A nanobody series against an Actinomycetota acetyltransferase

The nanobody covers a surface of this Actinomycetota acetyltransferase made of largely hydrophobic strands, a helical patch of leucines and arginines, and a proline-containing loop near the C-terminus. Every structure and binding outcome here is a prediction, with no experimental measurement behind it.

The target sequence: MTLSTDMTVTRSPDRRRYEAAVNGTTVAGFIDYQETSELVVLSHTDVDASFEGRGVGSALARAALDDVRDRGLKALVVCPFILGWLRRHREYRDVLFNAPPAKVTD

The starting binder: QVQLQESGGGLVQAGGSLRLSCAASGRGYFPYLMGWYRQAPGKERELVATIFTLDDANYADSVRGRFTIARDNAKNTVYLQMNSLNPEDTAVYYCNAEALNMRRPTSESYWGQGTQVTVSS

A model of the two together, with the target as the first chain:
């Protein structure tokens, strides 16, 4: 018998986070975000201890970055988990915010 | 508010090496981009190197291959390893950070006091 895990990741604008839900109602983890007109700041990742080792964090990171890309925005990643994940997933570097160097102006 | 503490400047002979450090501090701020600029007497301040949190670095053409920027995200500290120094590298080196205020997500630019690098021939 194979245990089935119905996990979906959705964006919750009211709570300002991406949520991984199991069986449609149980939140297994989330990424907190803040958003401006051009940026999505991924600030904190939490995975419920009872769901550790089941790929929740990776699913969250992938879904959040895919969503940012699909919306034509850039991600600024503060969260250490997502930063570590990105070192192993170089295909997502195009989504990252790449501000020009500071200008010295009058 | 972010404070930047620079160190590592000094006098070195041509062909020598120096390593600059800059530590960023400030509760509630995230310095997502850090780097080094320099200004020689009578010249405009110019970019030397910058680095994002994922080690994506940019270098001025004049230092590429000789200087290496690195970052320790846990300490919010950036380092500039300067090799094969020549007298044209003589300048005051300024640390810069672009930091996000996490309480009100706005970005501000912060500068260090500068550290002198002098390369003698």
């Amino acid at each position: 018998m194979t245990l089935s895990t119905d996990m979906t990741v959705t964006r919750s604008p009211d709570r300002r986070r991406y949520e991984a839900a199991v069986n449609g109602t149980t939140v297994a983890g989330f990424i907190d975000y803040q958003e401006t007109s051009e940026l999505v700041v991924l600030s904190h990742t939490d995975v419920d201890a009872s769901f550790e080792g089941r790929g929740v964090g990776s699913a969250l990171a992938r879904a959040a970055l895919d969503d940012v890309r699909d919306r034509g925005l850039k991600a600024l990643v503060v969260c250490p988990f997502i930063l570590g994940w990105l070192r192993r997933h170089r295909e997502y570097r195009d989504v990252l915010f790449n501000a020009p160097p500071a200008k010295v102006t009058d | 508010q972010v404070q930047l503490q620079e160190s590592g400047g000094g006098l070195v002979q041509a062909g020598g090496s120096l390593r600059l450090s800059c530590a960023a501090s400030g509760r509630g701020y995230f310095p997502y981009l850090m780097g080094w600029y320099r200004q020689a007497p009578g010249k405009e301040r110019e970019l030397v190197a910058t680095i994002f949190t994922l080690d994506d670095a940019n270098y001025a053409d004049s230092v590429r291959g000789r200087f290496t920027i690195a970052r320790d995200n846990a300490k919010n500290t950036v380092y500039l390893q300067m090799n094969s120094l020549n007298p044209e590298d003589t300048a005051v080196y300024y640390c810069n950070a672009e930091a996000l205020n996490m309480r009100r997500p706005t970005s501000e630019s912060y500068w260090g006091q500068g550290t002198q690098v002098t390369v003698s021939s």

Numbering runs sequentially along each chain, without an antibody scheme. Mutations are always in the binder, and each mutant is made from and compared with the baseline, the best design so far.

1. Binder E98 grazes target A102, while L100, also in CDR3, rests on target V41. Does E98W+L100I hurt or help binding? Neither, by prediction, so the baseline stays. The pose shifts: W98 meets target P101 and V104, I100 moves to target L76, and binder L33 reaches target P100. Gains and losses may cancel.

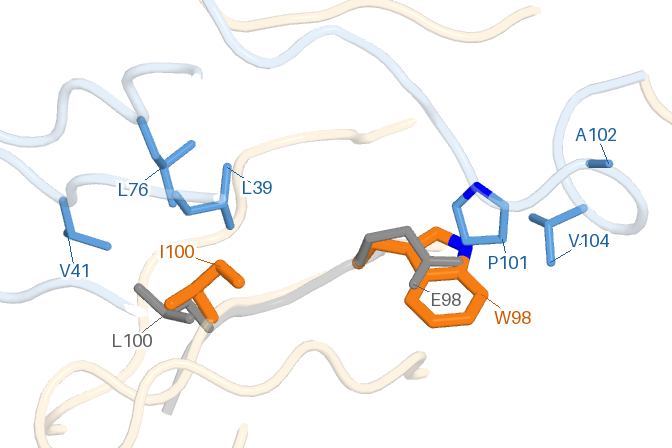
E98W+L100I near target V41, L76, P101 and V104, with old side chains gray, new ones orange and target residues blue. Here and below, any dashes link polar atoms that lie close in one sampled model; the text goes by what most predictions agree on, which may be fewer bonds.

2. In CDR1, Y32 lies against target L76 and F97. Would Y32M be a stronger or a weaker candidate? Weaker, the prediction says. No reliable pose emerges, so we can only suspect that flexible methionine is a poor substitute for a flat ring on these hydrophobic side chains.

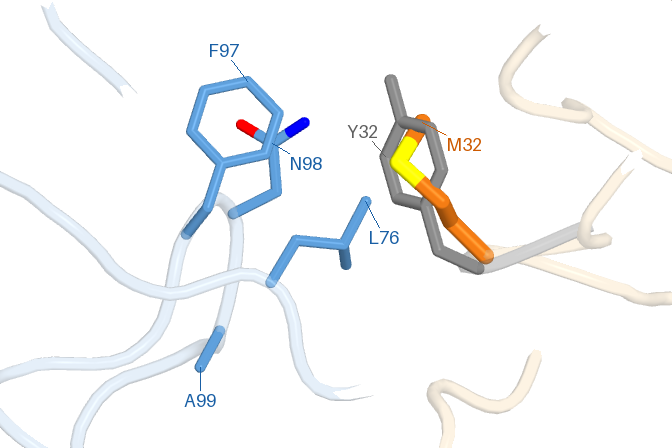
Y32M beside target L76 and F97.

3. In CDR2, F52 covers target F97, N98 and A99, and L54 nestles among target L83, L86, R87 and L96. E108 in CDR3 has no lasting partner. Would dropping F52N+L54G+E108D mean missing a better binder? No, predicted binding declines. The pose is uncertain, and this mutant alone cannot tell us which mutation is responsible.

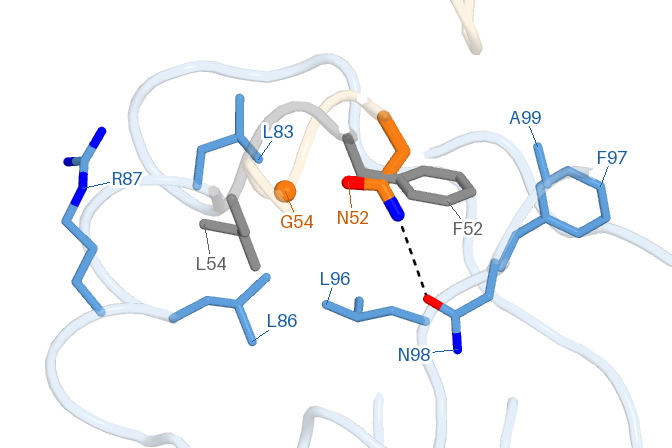
F52N and L54G with target L83, L86, L96 and F97.

4. N96, at the base of CDR3, only brushes target A102. Does N96F help or hurt? Computed binding is about the same, and N96 stays. The ring merely skims target P101, so it probably buries too little surface to matter.

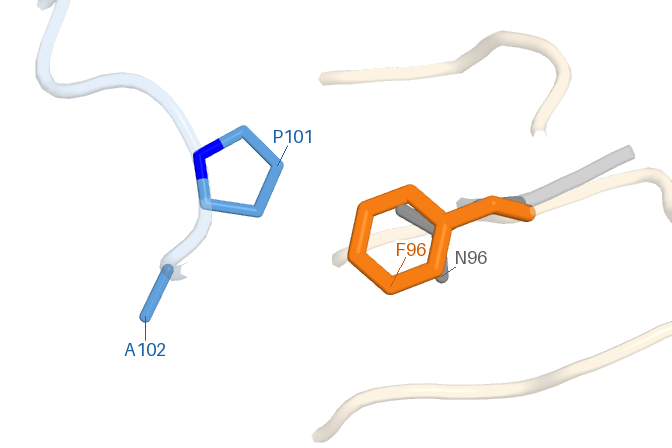
N96F near target P101 and A102.

5. Return to binder F52, lying across target F97, N98 and A99. Is F52N alone stronger or weaker? Stronger, as modelled, and it becomes the baseline. N52 holds no steady contact, but the pose shifts and binder P105 reaches target V41. Removing the bulky ring may let the whole binder settle more favorably.

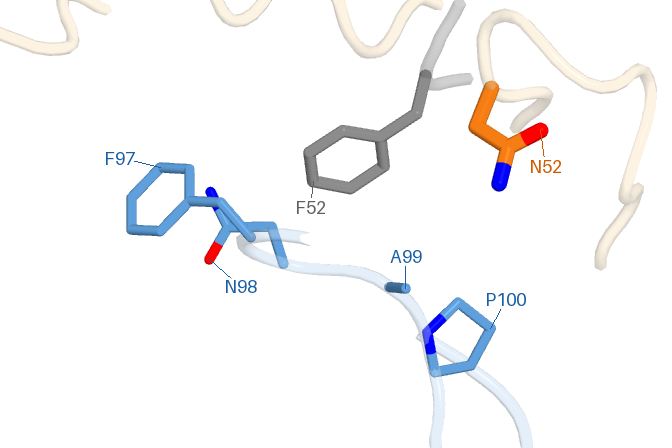
F52N beside target F97, N98 and A99.

6. Binder L54 sits among target L83, L86, R87 and L96. If we leave out L54G, do we miss a better binder? No, predicted binding falls steeply, with no dependable pose. Glycine has no side chain to bury among these leucines, and it may also loosen the loop. That loss plausibly contributes to the third mutant's decline.

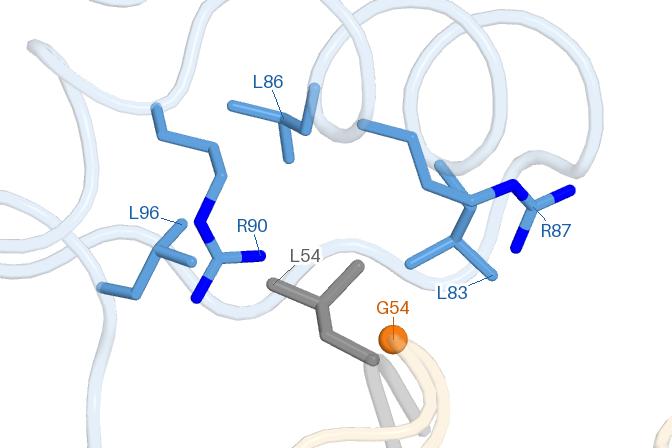
L54G among target L83, L86, R87 and L96.

7. Consider binder Y32 again, on target L76 and F97. Does Y32T hurt or help? It hurts badly in the prediction. The binder cannot be placed with confidence, and threonine is probably too short to span the surface that tyrosine covers.

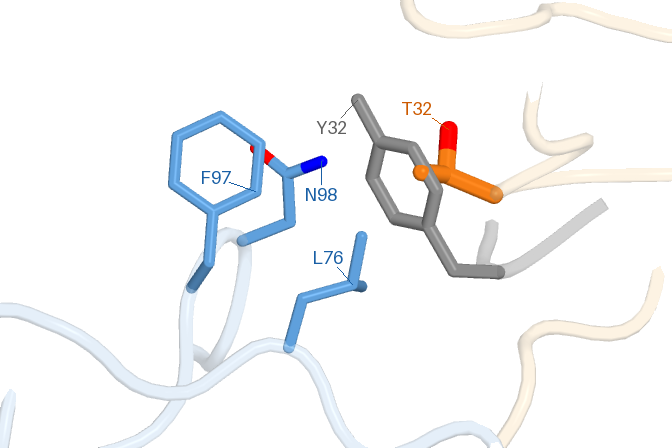
Y32T next to target L76, F97 and N98.

8. F30 in CDR1 presses on target L76 and V78. Would F30L make a stronger or a weaker candidate? Far weaker, by computation. Leucine touches both residues too, while binder T53 loses target L83. The contacts hardly explain so large a drop, though the ring's shape may help position the neighboring loop.

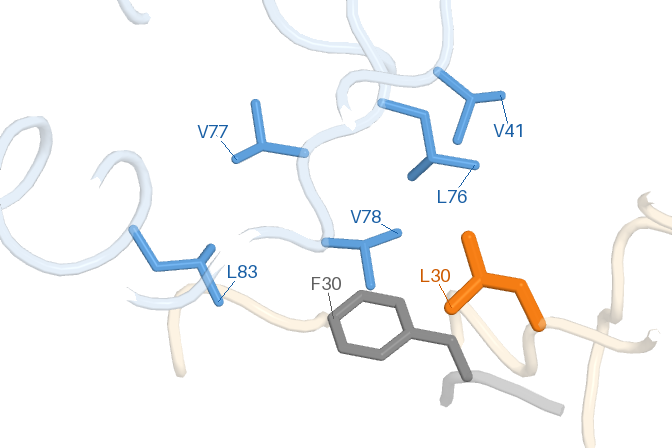
F30L with target L76, V78 and L83.

9. P105 in CDR3 touches target T36 and V41. Would discarding P105Y cost us a better binder? Yes, it is predicted to bind better and joins F52N in the baseline. Y105 keeps target V41 and trades T36 for Q34. A broad ring with a polar tip seems suited to this partly greasy, partly polar strand surface.

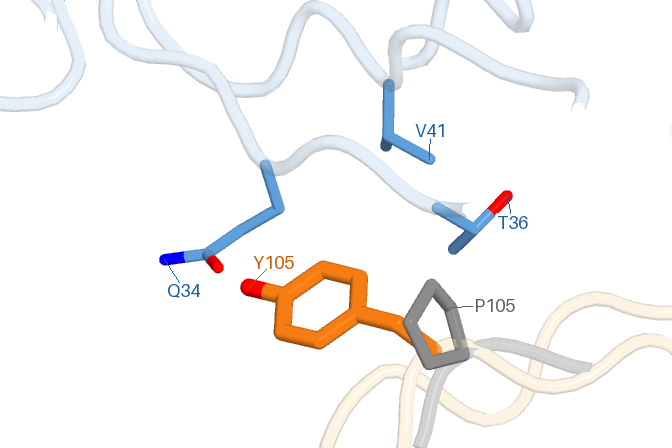
P105Y against target Q34, T36 and V41.

10. In this baseline, binder N52 hydrogen-bonds to target N98, E98 grazes target P101, and binder S107 has no regular partner. Does N52D+E98K+S107P hurt or help? It helps predicted binding, and all three carry forward. D52 has no steady contact, K98 leans on target A99, and P107 meets target F97. Proline may stiffen CDR3 while adding hydrophobic contact, but we cannot assign the credit to one mutation.

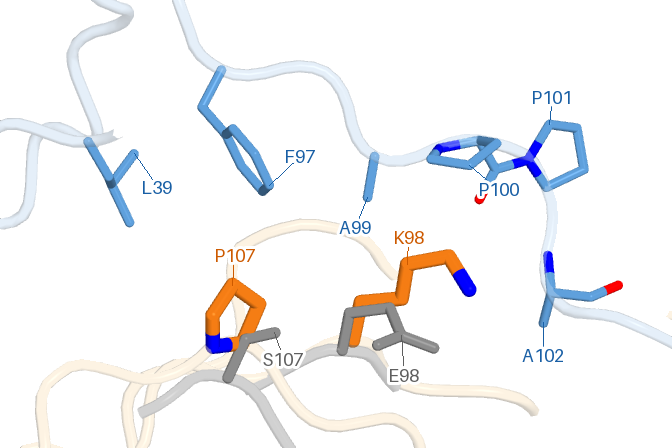
E98K and S107P near target F97, A99 and P101.

11. D55 in CDR2 forms a salt bridge with target R87. Is D55E stronger or weaker? Neither; it seems equivalent in the model, and D55 stays. The longer acid loses the bridge at no evident cost, which suggests that this charge pair contributes little.

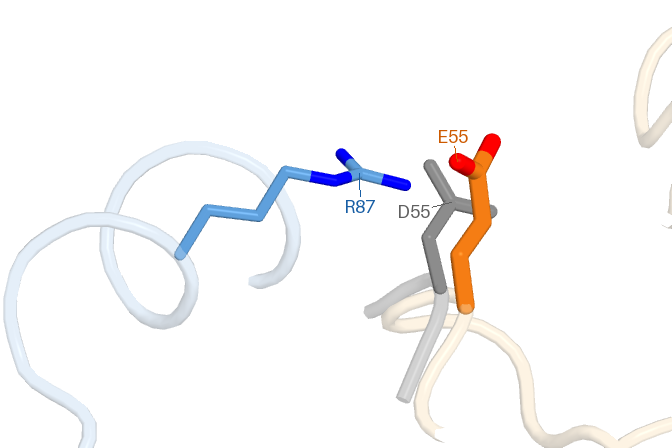
D55E beside target R87.

12. Binder Y32 still covers target L76 and F97. Would we miss a better binder by setting Y32Q aside? No, binding is expected to weaken. Q32 keeps target L76 but loses F97. Binder T53 and L54 both leave target L83, while binder L33 gains target A99 and binder Y37 and N96 gain target A102. As with methionine and threonine, the missing aromatic ring is the likely cause.

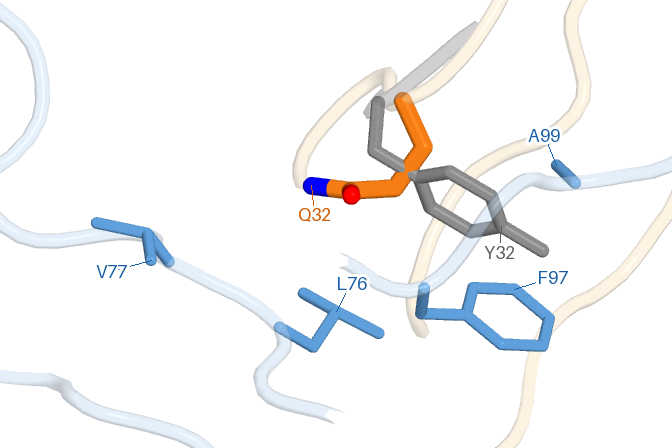
Y32Q with target L76, F97 and A99.

13. Binder T53 touches target L83 and makes a backbone hydrogen bond to target R87, while binder K98 rests on target A99. Does T53R+K98E help or hurt? It helps, by prediction, and becomes the baseline. R53 keeps the backbone bond but gives up L83, and the restored E98 lies on target P100 and P101. Binder Y32 gains target N98, framework Y37 gains target P101, and framework R45 hydrogen-bonds to the backbone of target V104. A closer fit along the target's loop may explain the gain, though neither mutation is tested alone.

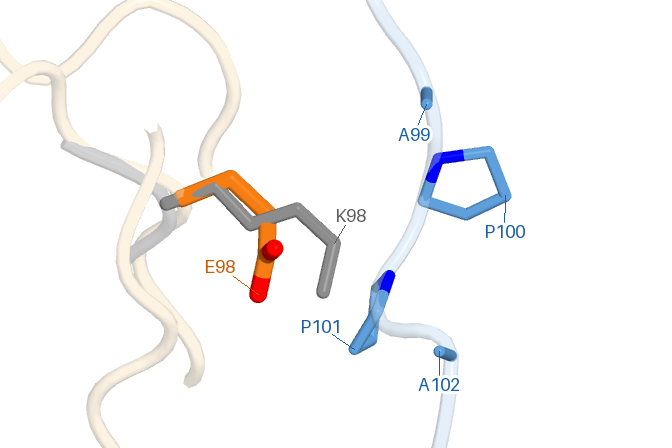
K98E alongside target A99, P100 and P101.

14. Binder L54 now contacts target L83 and L86, with a backbone hydrogen bond to R87. Would L54Y be stronger or weaker? Much weaker, as modelled. Tyrosine reaches target V77, L83, L86 and L96, but the backbone bond disappears. Binder Y32 loses target N98, binder R45 loses its bond to target V104, and binder Y37 moves from target P101 to A102, bonding to its backbone. The larger ring probably nudges the rest of the interface out of place.

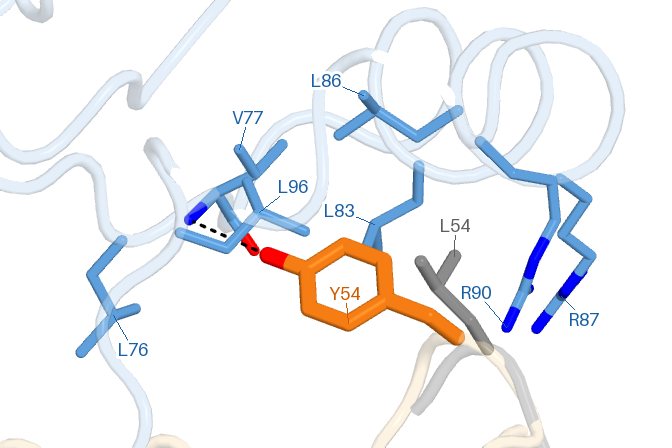
L54Y among target V77, L83, L86 and L96.

15. Take the same binder leucine, against target L83, L86 and R87. Does skipping L54I mean missing a better binder? No, predicted binding is about the same, so leucine stays. I54 touches target L83, L86, R87 and L96 and makes a backbone hydrogen bond to target R90, while binder D56 loses its packing against target R93. The site appears to accept an aliphatic side chain of leucine's size.

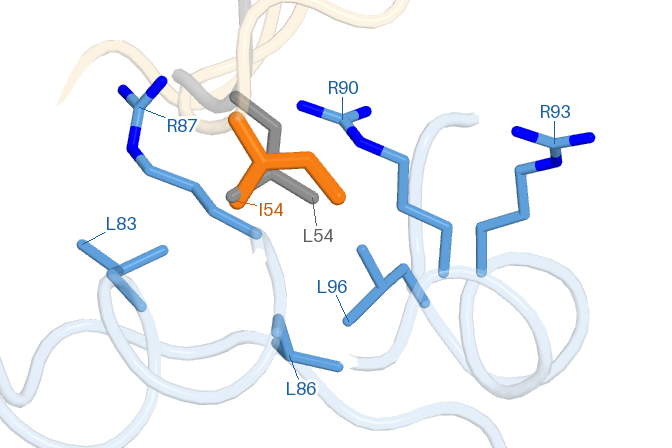
L54I with target L83, L86, R87, R90 and L96.

16. D56 in CDR2 lies against target R93 and forms a salt bridge with it. Does D56M hurt or help? Neither, by prediction, and the baseline stands. Methionine loses the bridge but still lies along the arginine, so nonpolar contact may serve about as well as charge here.

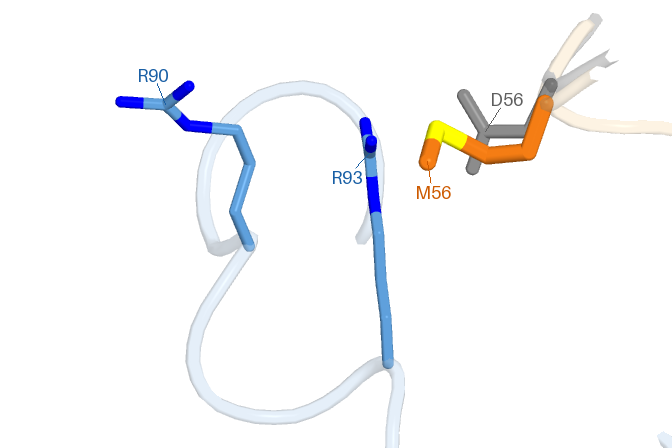
D56M near target R90 and R93.

The best design is the thirteenth mutant, which differs from the start by F52D+T53R+P105Y+S107P. It is predicted to bind far better than the start, through a confidently modelled interface in which binder D52 also forms a salt bridge with target R93.

Its sequence: QVQLQESGGGLVQAGGSLRLSCAASGRGYFPYLMGWYRQAPGKERELVATIDRLDDANYADSVRGRFTIARDNAKNTVYLQMNSLNPEDTAVYYCNAEALNMRRYTPESYWGQGTQVTVSS

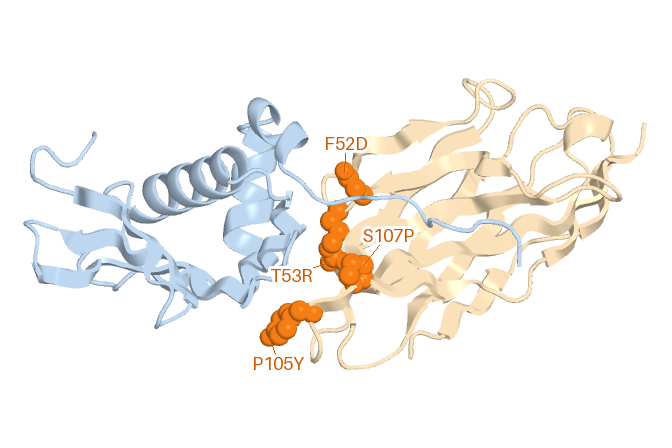
The final complex, with the target pale blue, the binder pale orange and the side chains that differ from the start as orange spheres.

So what does this target want from a binder? The predictions favor aromatic rings at binder positions 30 and 32, covering target L76, V78 and F97, and leucine or isoleucine at 54, against target L83 and L86. In CDR3 they favor tyrosine at 105, over target Q34 and V41. The best design also places P107 on target L39 and F97, and E98 and framework residues along the target's terminal loop, although their separate contributions are unresolved. The salt bridges from binder 55 and 56 each seem dispensable. What the predictions suggest avoiding in the binder is phenylalanine at 52, where a small polar residue does better, glycine or a bulky ring at 54, and the loss of either ring at 30 or 32.